The target, a TonB family protein from Mucilaginibacter yixingensis: MGKAQAIKPAAKVNPKNSFTSVVVMHTRAQFPGGSFAMRQFLSDAGRNSVVAHSQHYSGSVNVYFDVDPQGQPTNFKVLQPGLTAAMSNEAIRILKTMPKFTPASYAGKNKVSHWNTFIKF

The starting binder, a 124-residue nanobody: QVQLVESVGGLVQPGDSLRLSCAASGPIDGFNIMAWFRQVPGKEREFVSHIVWSGRTYYADSVEGRFTISRDSAKRTVYLQMNTLAPEDTAAYYCAAGFMGIDEGFYPEDYDSWGQGTLVTVSS

Residues are numbered sequentially along each chain, not by an antibody scheme. The site had three main parts: a target strand from His114 to Phe118, a helix bearing Ser35, Met38 and Arg39, and a loop around His26 and Arg28. Of the nanobody's binding loops, CDR1 met the helix and strand, CDR2 lay against the strand, and CDR3 reached all three parts.

Each round made substitutions in the template, the best design up to that point. All structures and binding effects came from computation rather than experiment.

## Round 1

Phe99Gln + Asp112Glu, both in CDR3, greatly reduced predicted binding. Phe99 had rested against target Ser35, Met38 and Trp115, while Asp112 formed a salt bridge with target Arg28 and a hydrogen bond to Ser35. The variant could not be placed reliably on the target. Removing a ring and lengthening an acid together may have unsettled this patch, but neither could be blamed alone.

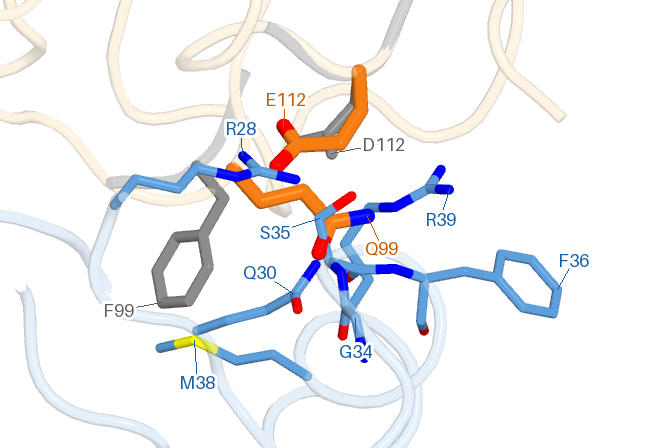
Phe99Gln + Asp112Glu overlaid on the template's pose, with old side chains gray, new ones orange and target residues, including Arg28, Ser35 and Met38, blue. The close-ups each come from a single predicted structure, whose polar contacts are dashed; the text follows the consensus of the predictions, so the two can differ.

## Round 2

Predicted affinity was far lower with Trp53Gln + Asp103Phe. In CDR2, Trp53 had covered target Asn116, Thr117 and Phe118, whereas Asp103 in CDR3 only grazed the target. No dependable pose emerged, perhaps because polar glutamine replaced a nonpolar surface against the strand.

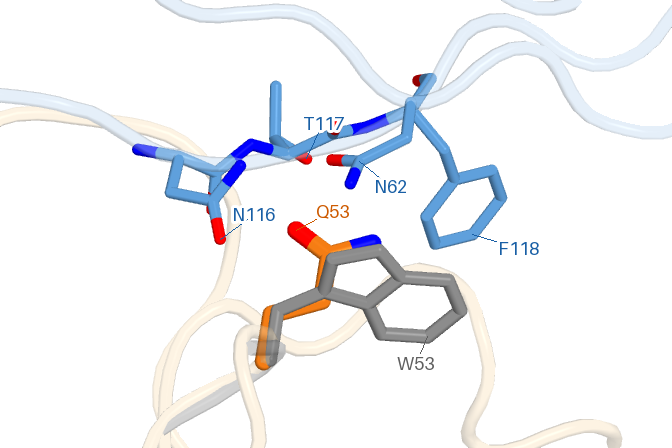
Trp53Gln overlaid on the template's pose, beside target Asn116, Thr117 and Phe118.

## Round 3

Ile28Asp + Met100Trp was predicted to diminish binding sharply. Ile28 in CDR1 had only brushed target Arg39, and Met100 in CDR3 lay lightly against target Arg28 and Trp115. Such marginal contacts did not explain why the variant lacked a credible pose.

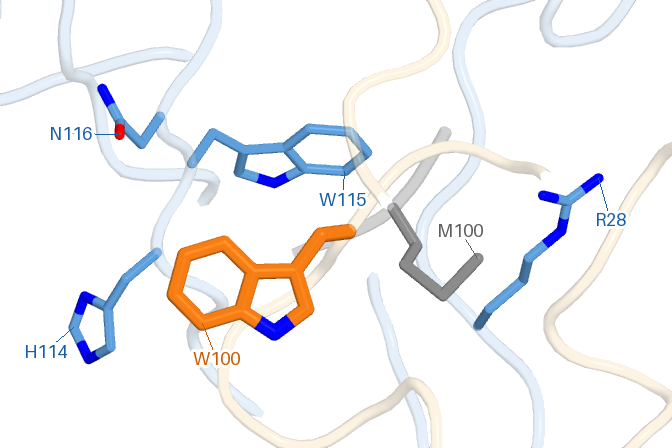
Met100Trp overlaid on the template's pose, near target Arg28 and Trp115.

## Round 4

With Glu109Gln + Asp110Glu in CDR3, predicted binding was reduced. Glu110 kept the aspartate's backbone hydrogen bond to target Arg28, packed against that residue and added a hydrogen bond to target His26. Position 109, previously without a stable partner, now skimmed the same histidine. The pose shifted, however, and the extra contacts did not add up to a better design.

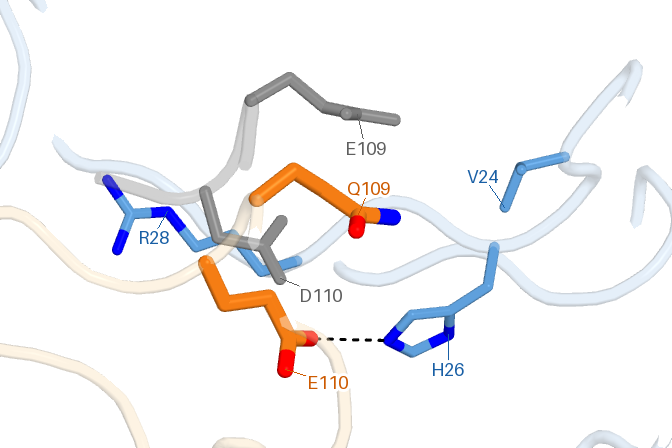
Glu109Gln + Asp110Glu beside target Val24, His26 and Arg28.

## Round 5

Phe106Ile + Tyr107Gln was expected to reduce affinity severely. Of these two CDR3 rings, only Tyr107 had steady partners, target Val24 and His26. Losing that packing plausibly contributed to the absence of a reliable pose, although Phe106 might also have supported the binder's loop.

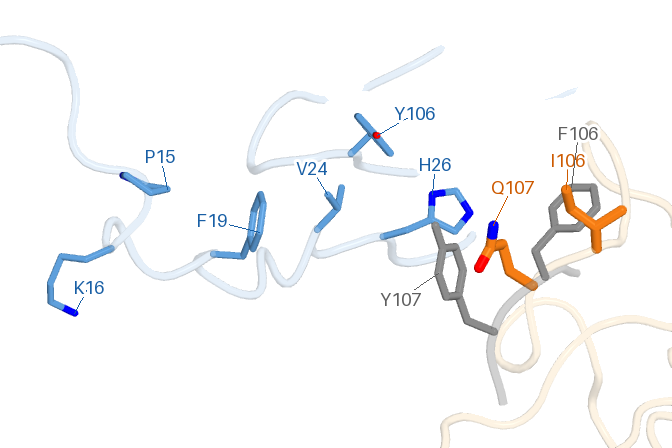
Phe106Ile + Tyr107Gln with target Phe19, Val24 and His26.

## Round 6

Asp29Tyr + Tyr107Ile gave much lower predicted affinity. Asp29 in CDR1 had made only glancing contacts, including target Arg39 and Lys120. The complex could not be modelled with confidence, which suggested that hydrophobicity alone might not replace the Tyr107 ring against target His26.

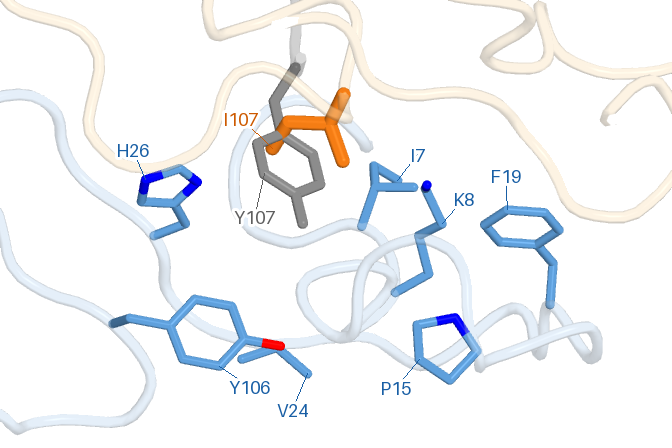
Tyr107Ile with target Ile7, Val24 and His26.

## Round 7

Phe99Gln + Asp110Phe improved predicted binding, and the variant replaced the starting binder as the template. Phe110 retained the backbone hydrogen bond to target Arg28 and added packing across His26, Thr27 and Arg28. Gln99 still lay against target Met38 and Trp115, and now hydrogen-bonded to Arg39 and the Ser35 backbone. The pose shifted, and binder Glu104 gained a hydrogen bond to target Ser113.

Histidine and arginine offer flat surfaces that suit an aromatic ring. Since Gln99 had also appeared in round 1, Phe110 was a plausible source of the gain, though it was never tested alone.

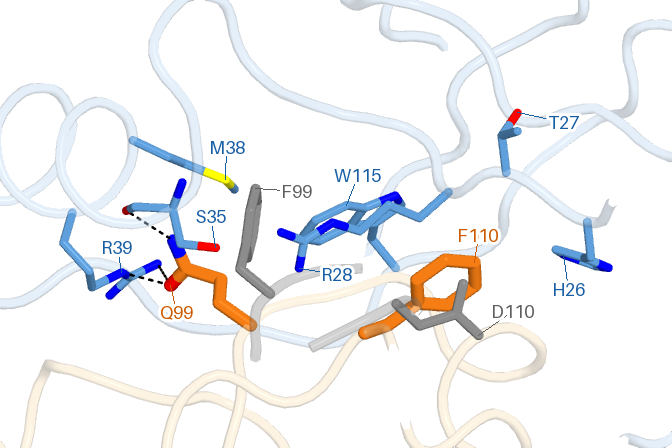
Phe99Gln + Asp110Phe among target His26, Arg28, Ser35, Arg39 and Trp115.

## Round 8

Predicted binding fell steeply with Gly101Asp + Phe110Leu. In CDR3, Gly101 had sat just within reach of target Ser113, His114 and Trp115, and Phe110 had covered the target loop. No trustworthy pose remained. Aspartate may have crowded the strand or strained CDR3, while leucine lacked the flat face of phenylalanine.

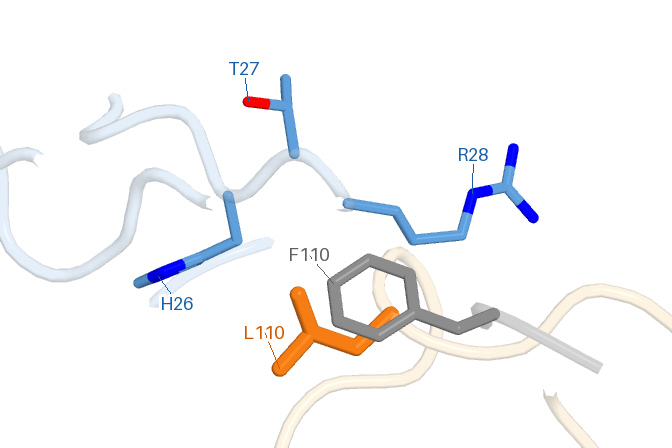
Phe110Leu beside target His26, Thr27 and Arg28.

## Round 9

Trp53Lys + Asp112Val was predicted to diminish binding greatly. Trp53 had spanned target Asn62 and Asn116 through Phe118, and Asp112 had engaged target Arg28 and Ser35. The variant's placement was uncertain. Valine can form neither the salt bridge nor the side-chain hydrogen bond, and lysine brought charge to a packing position, so either could have been responsible.

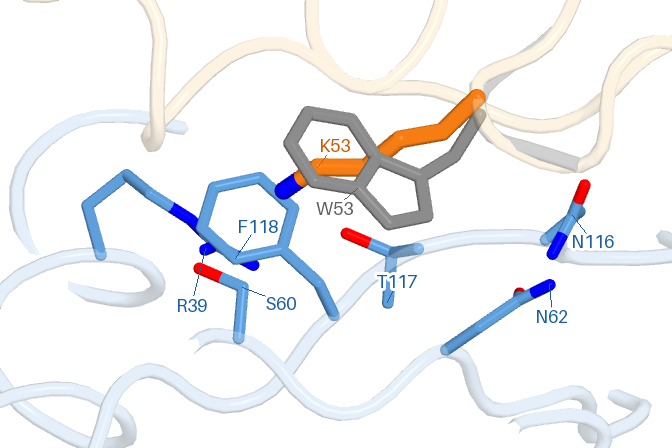
Trp53Lys overlaid on the template's pose, near target Asn62, Asn116 and Phe118.

## Round 10

For Val52Tyr + Tyr107Arg, predicted affinity was far lower. In the template, Tyr107 packed against target Ile7, Pro9 and His26 and hydrogen-bonded to the Ile7 backbone; arginine kept only the His26 contact. In CDR2, Tyr52 lost valine's contact with target Asn116. As the pose moved, binder Trp53 left target Asn62, Asn116 and Thr117, and a new salt bridge from binder Asp29 to target Lys120 apparently could not compensate.

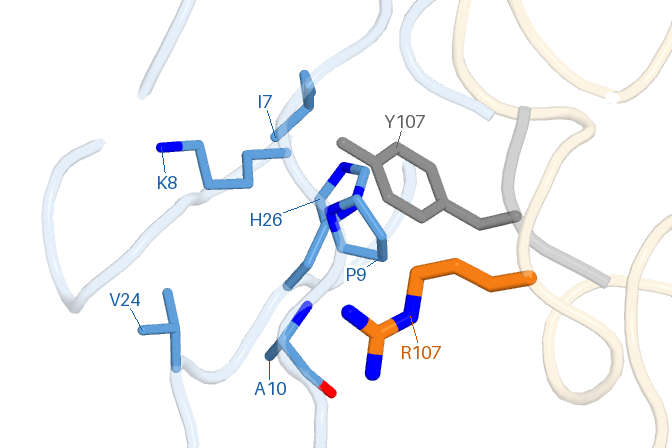
Tyr107Arg with target Ile7, Pro9 and His26.

## Round 11

Ile102Leu + Tyr107Asp strongly reduced predicted binding. Leu102 in CDR3 preserved isoleucine's backbone pairing with target His114 and its packing against His114 and Asn116. Asp107, however, gave up the tyrosine's contacts for a faint touch on target Pro9. That looked the likelier cause, although binder Trp53 also lost part of its hold on the strand.

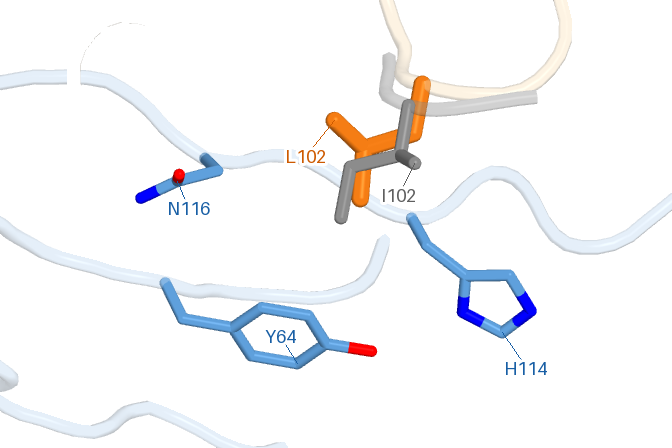
Ile102Leu beside target Tyr64, His114 and Asn116.

## Round 12

Asp103His + Tyr107Glu was expected to reduce affinity by a wide margin. Asp103 had scarcely reached target His114, so Tyr107 had more contacts to lose. No convincing pose was found, consistent with an acid being a poor partner for the target's nonpolar Ile7 and Pro9.

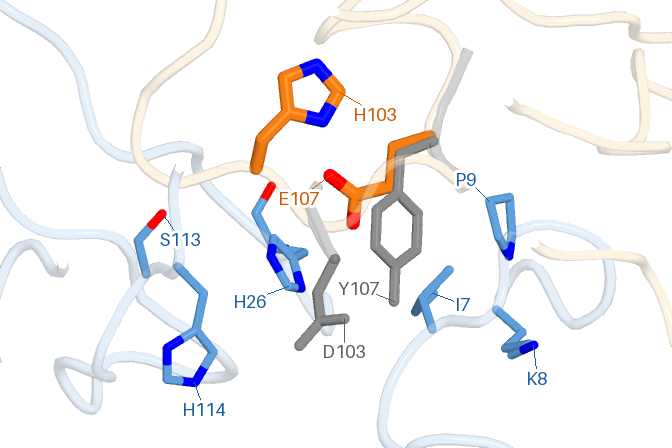
Asp103His + Tyr107Glu overlaid on the template's pose, near target Ile7, Pro9, His26 and His114.

## Round 13

Phe31Glu + Gln99Lys left predicted affinity much lower. Lys99 touched target Ser35 but lost glutamine's hydrogen bonds and its packing against target Met38 and Trp115. Its positive charge may also have been unwelcome near target Arg28 and Arg39. In CDR1, Glu31 lost the phenylalanine's light contact with target Phe118.

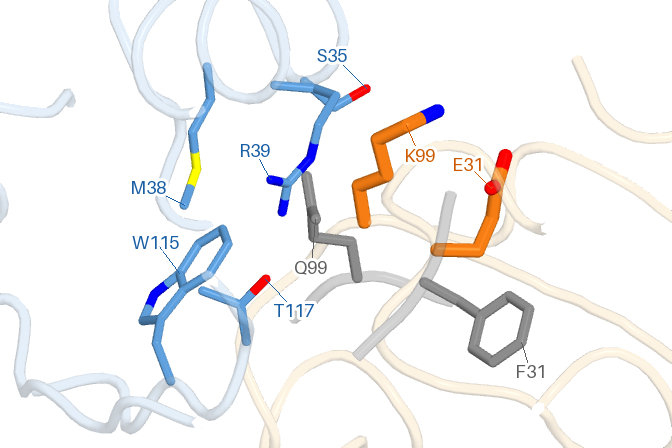
Phe31Glu + Gln99Lys with target Ser35, Met38, Arg39 and Trp115.

## Round 14

With Tyr107Trp + Phe110Leu, predicted binding was greatly reduced. Trp107 packed against target Pro9, Ala10 and His26 and hydrogen-bonded to His26, but no longer engaged Ile7. Leu110 kept its contacts with target His26 and Arg28 while losing Thr27. Both substitutions were fairly conservative, suggesting that exact shape mattered at one or both positions.

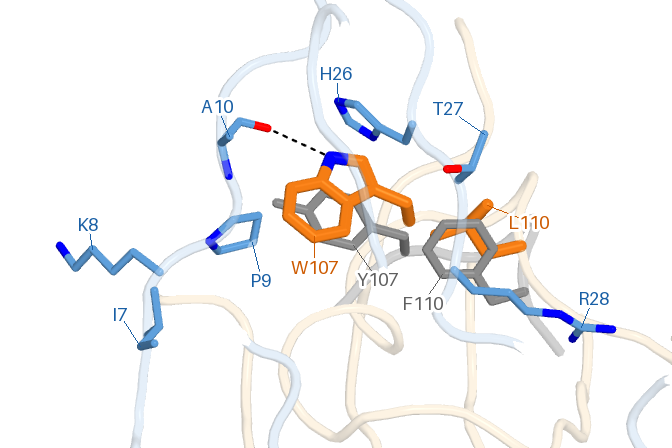
Tyr107Trp + Phe110Leu among target Ile7, Pro9, His26, Thr27 and Arg28.

## Round 15

Predicted affinity was higher with Trp53Pro + Asp112Glu, which became the template. Pro53 lost target Asn62 but still packed against Asn116, Thr117 and Phe118. A compact nonpolar ring therefore seemed sufficient where variants carrying glutamine or lysine had fared badly.

Glu112 kept the hydrogen bond to target Ser35 and moved its salt bridge from Arg28 to Arg39. Elsewhere, binder Asp29 gained a salt bridge with target Lys120, while binder Gln99 lost its bond to the target's Ser35 backbone. Credit could not be divided between the substitutions. Notably, the template now held both substitutions from round 1, so their effect apparently depended on the surrounding residues.

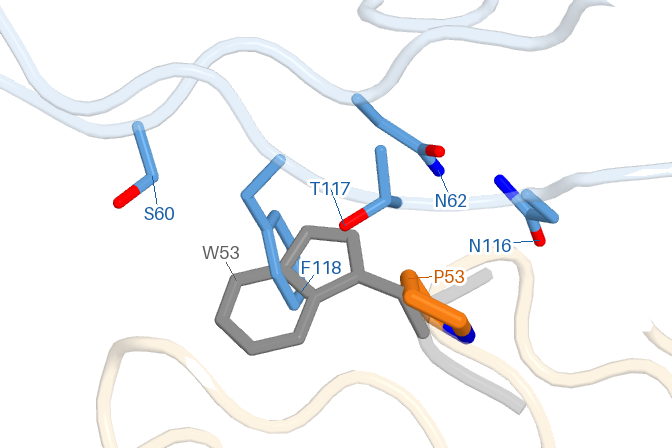
Trp53Pro beside target Asn62, Asn116, Thr117 and Phe118.

## Round 16

Phe31Leu + Glu104Lys was predicted to diminish binding severely. Phe31 had leaned on target Arg39. Glu104 in CDR3 had packed against target Arg28 and hydrogen-bonded to Ser113 and the Ala29 backbone. The variant had no reliable pose, and reversing a charge beside an arginine was a plausible reason.

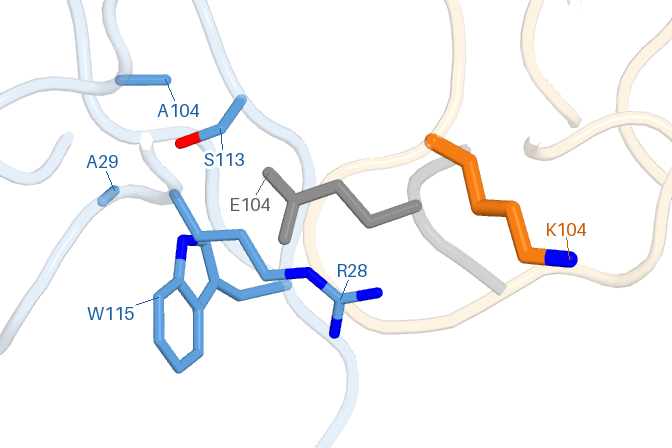
Glu104Lys with target Arg28, Ala29 and Ser113.

## Round 17

Gln99Phe + Ile102Asn lowered predicted affinity drastically. Gln99 had rested against target Ser35, Met38 and Trp115, and Ile102 against target His114, Trp115 and Asn116. The new complex was too uncertain to interpret. Because the starting binder had accommodated Phe99, suspicion fell mainly on polar asparagine replacing a hydrophobic side chain along the strand.

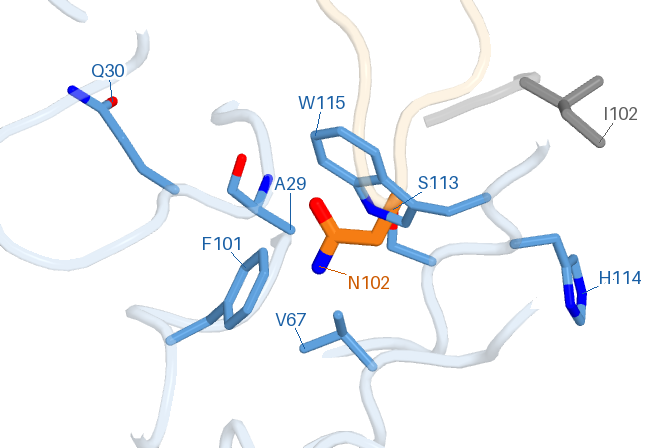
Ile102Asn overlaid on the template's pose, near target Ser113, His114 and Trp115.

## Round 18

Gly30Val + Met34Phe, both in CDR1, was predicted to boost binding and was carried forward. Gly30 had only grazed target Arg39, whereas valine supplied a side chain that packed against Ser35, Phe36 and Arg39 on the helix. Neither residue at position 34 made steady target contact, though an indirect effect remained possible.

The backbones of binder Asp29, Pro53 and Gln99 gained hydrogen bonds to target Arg39, Asn62 and Arg28, respectively. These gains apparently outweighed the loss of binder Phe31's packing and Glu112's salt bridge, both with target Arg39.

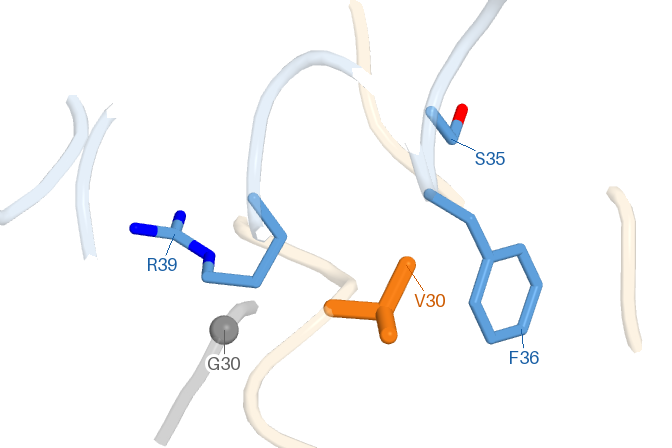
Gly30Val beside target Ser35, Phe36 and Arg39.

## The resulting design

The best design overall came from round 18: QVQLVESVGGLVQPGDSLRLSCAASGPIDVFNIFAWFRQVPGKEREFVSHIVPSGRTYYADSVEGRFTISRDSAKRTVYLQMNTLAPEDTAAYYCAAGQMGIDEGFYPEFYESWGQGTLVTVSS

It carried Gly30Val + Met34Phe + Trp53Pro + Phe99Gln + Asp110Phe + Asp112Glu, and its predicted affinity was far higher than that of the starting binder.

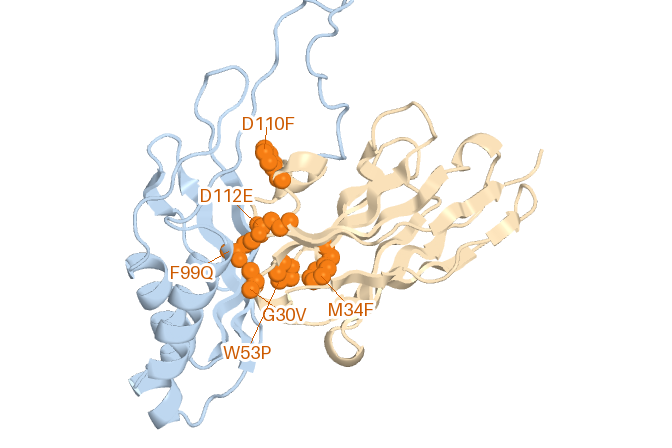
The whole final complex, with the target pale blue, the binder pale orange and side chains that differ from the start as orange spheres.

Because substitutions came in pairs, preferences at single positions are inferences. Against the target's loops, the predictions favor tyrosine at binder position 107, meeting Ile7 and His26, and phenylalanine at 110, covering His26 through Arg28. They also favor acids at binder positions 104 and 112 around target Arg28, with which Glu112 formed a salt bridge in the final model.

Against the target helix, they favor a small hydrophobic side chain such as valine at binder position 30 and an uncharged one at 99, with glutamine serving well alongside Phe110. Along the target strand, they favor nonpolar packing from binder Val52, Pro53 and Ile102, supported by hydrogen bonds from binder Asn32, Ser54 and the Ile102 backbone.

The predictions argue against replacing binder Tyr107, even with tryptophan, and against leucine at 110, polar or charged side chains at 53 and 102, and lysine at 99 or 104, near the target's arginines.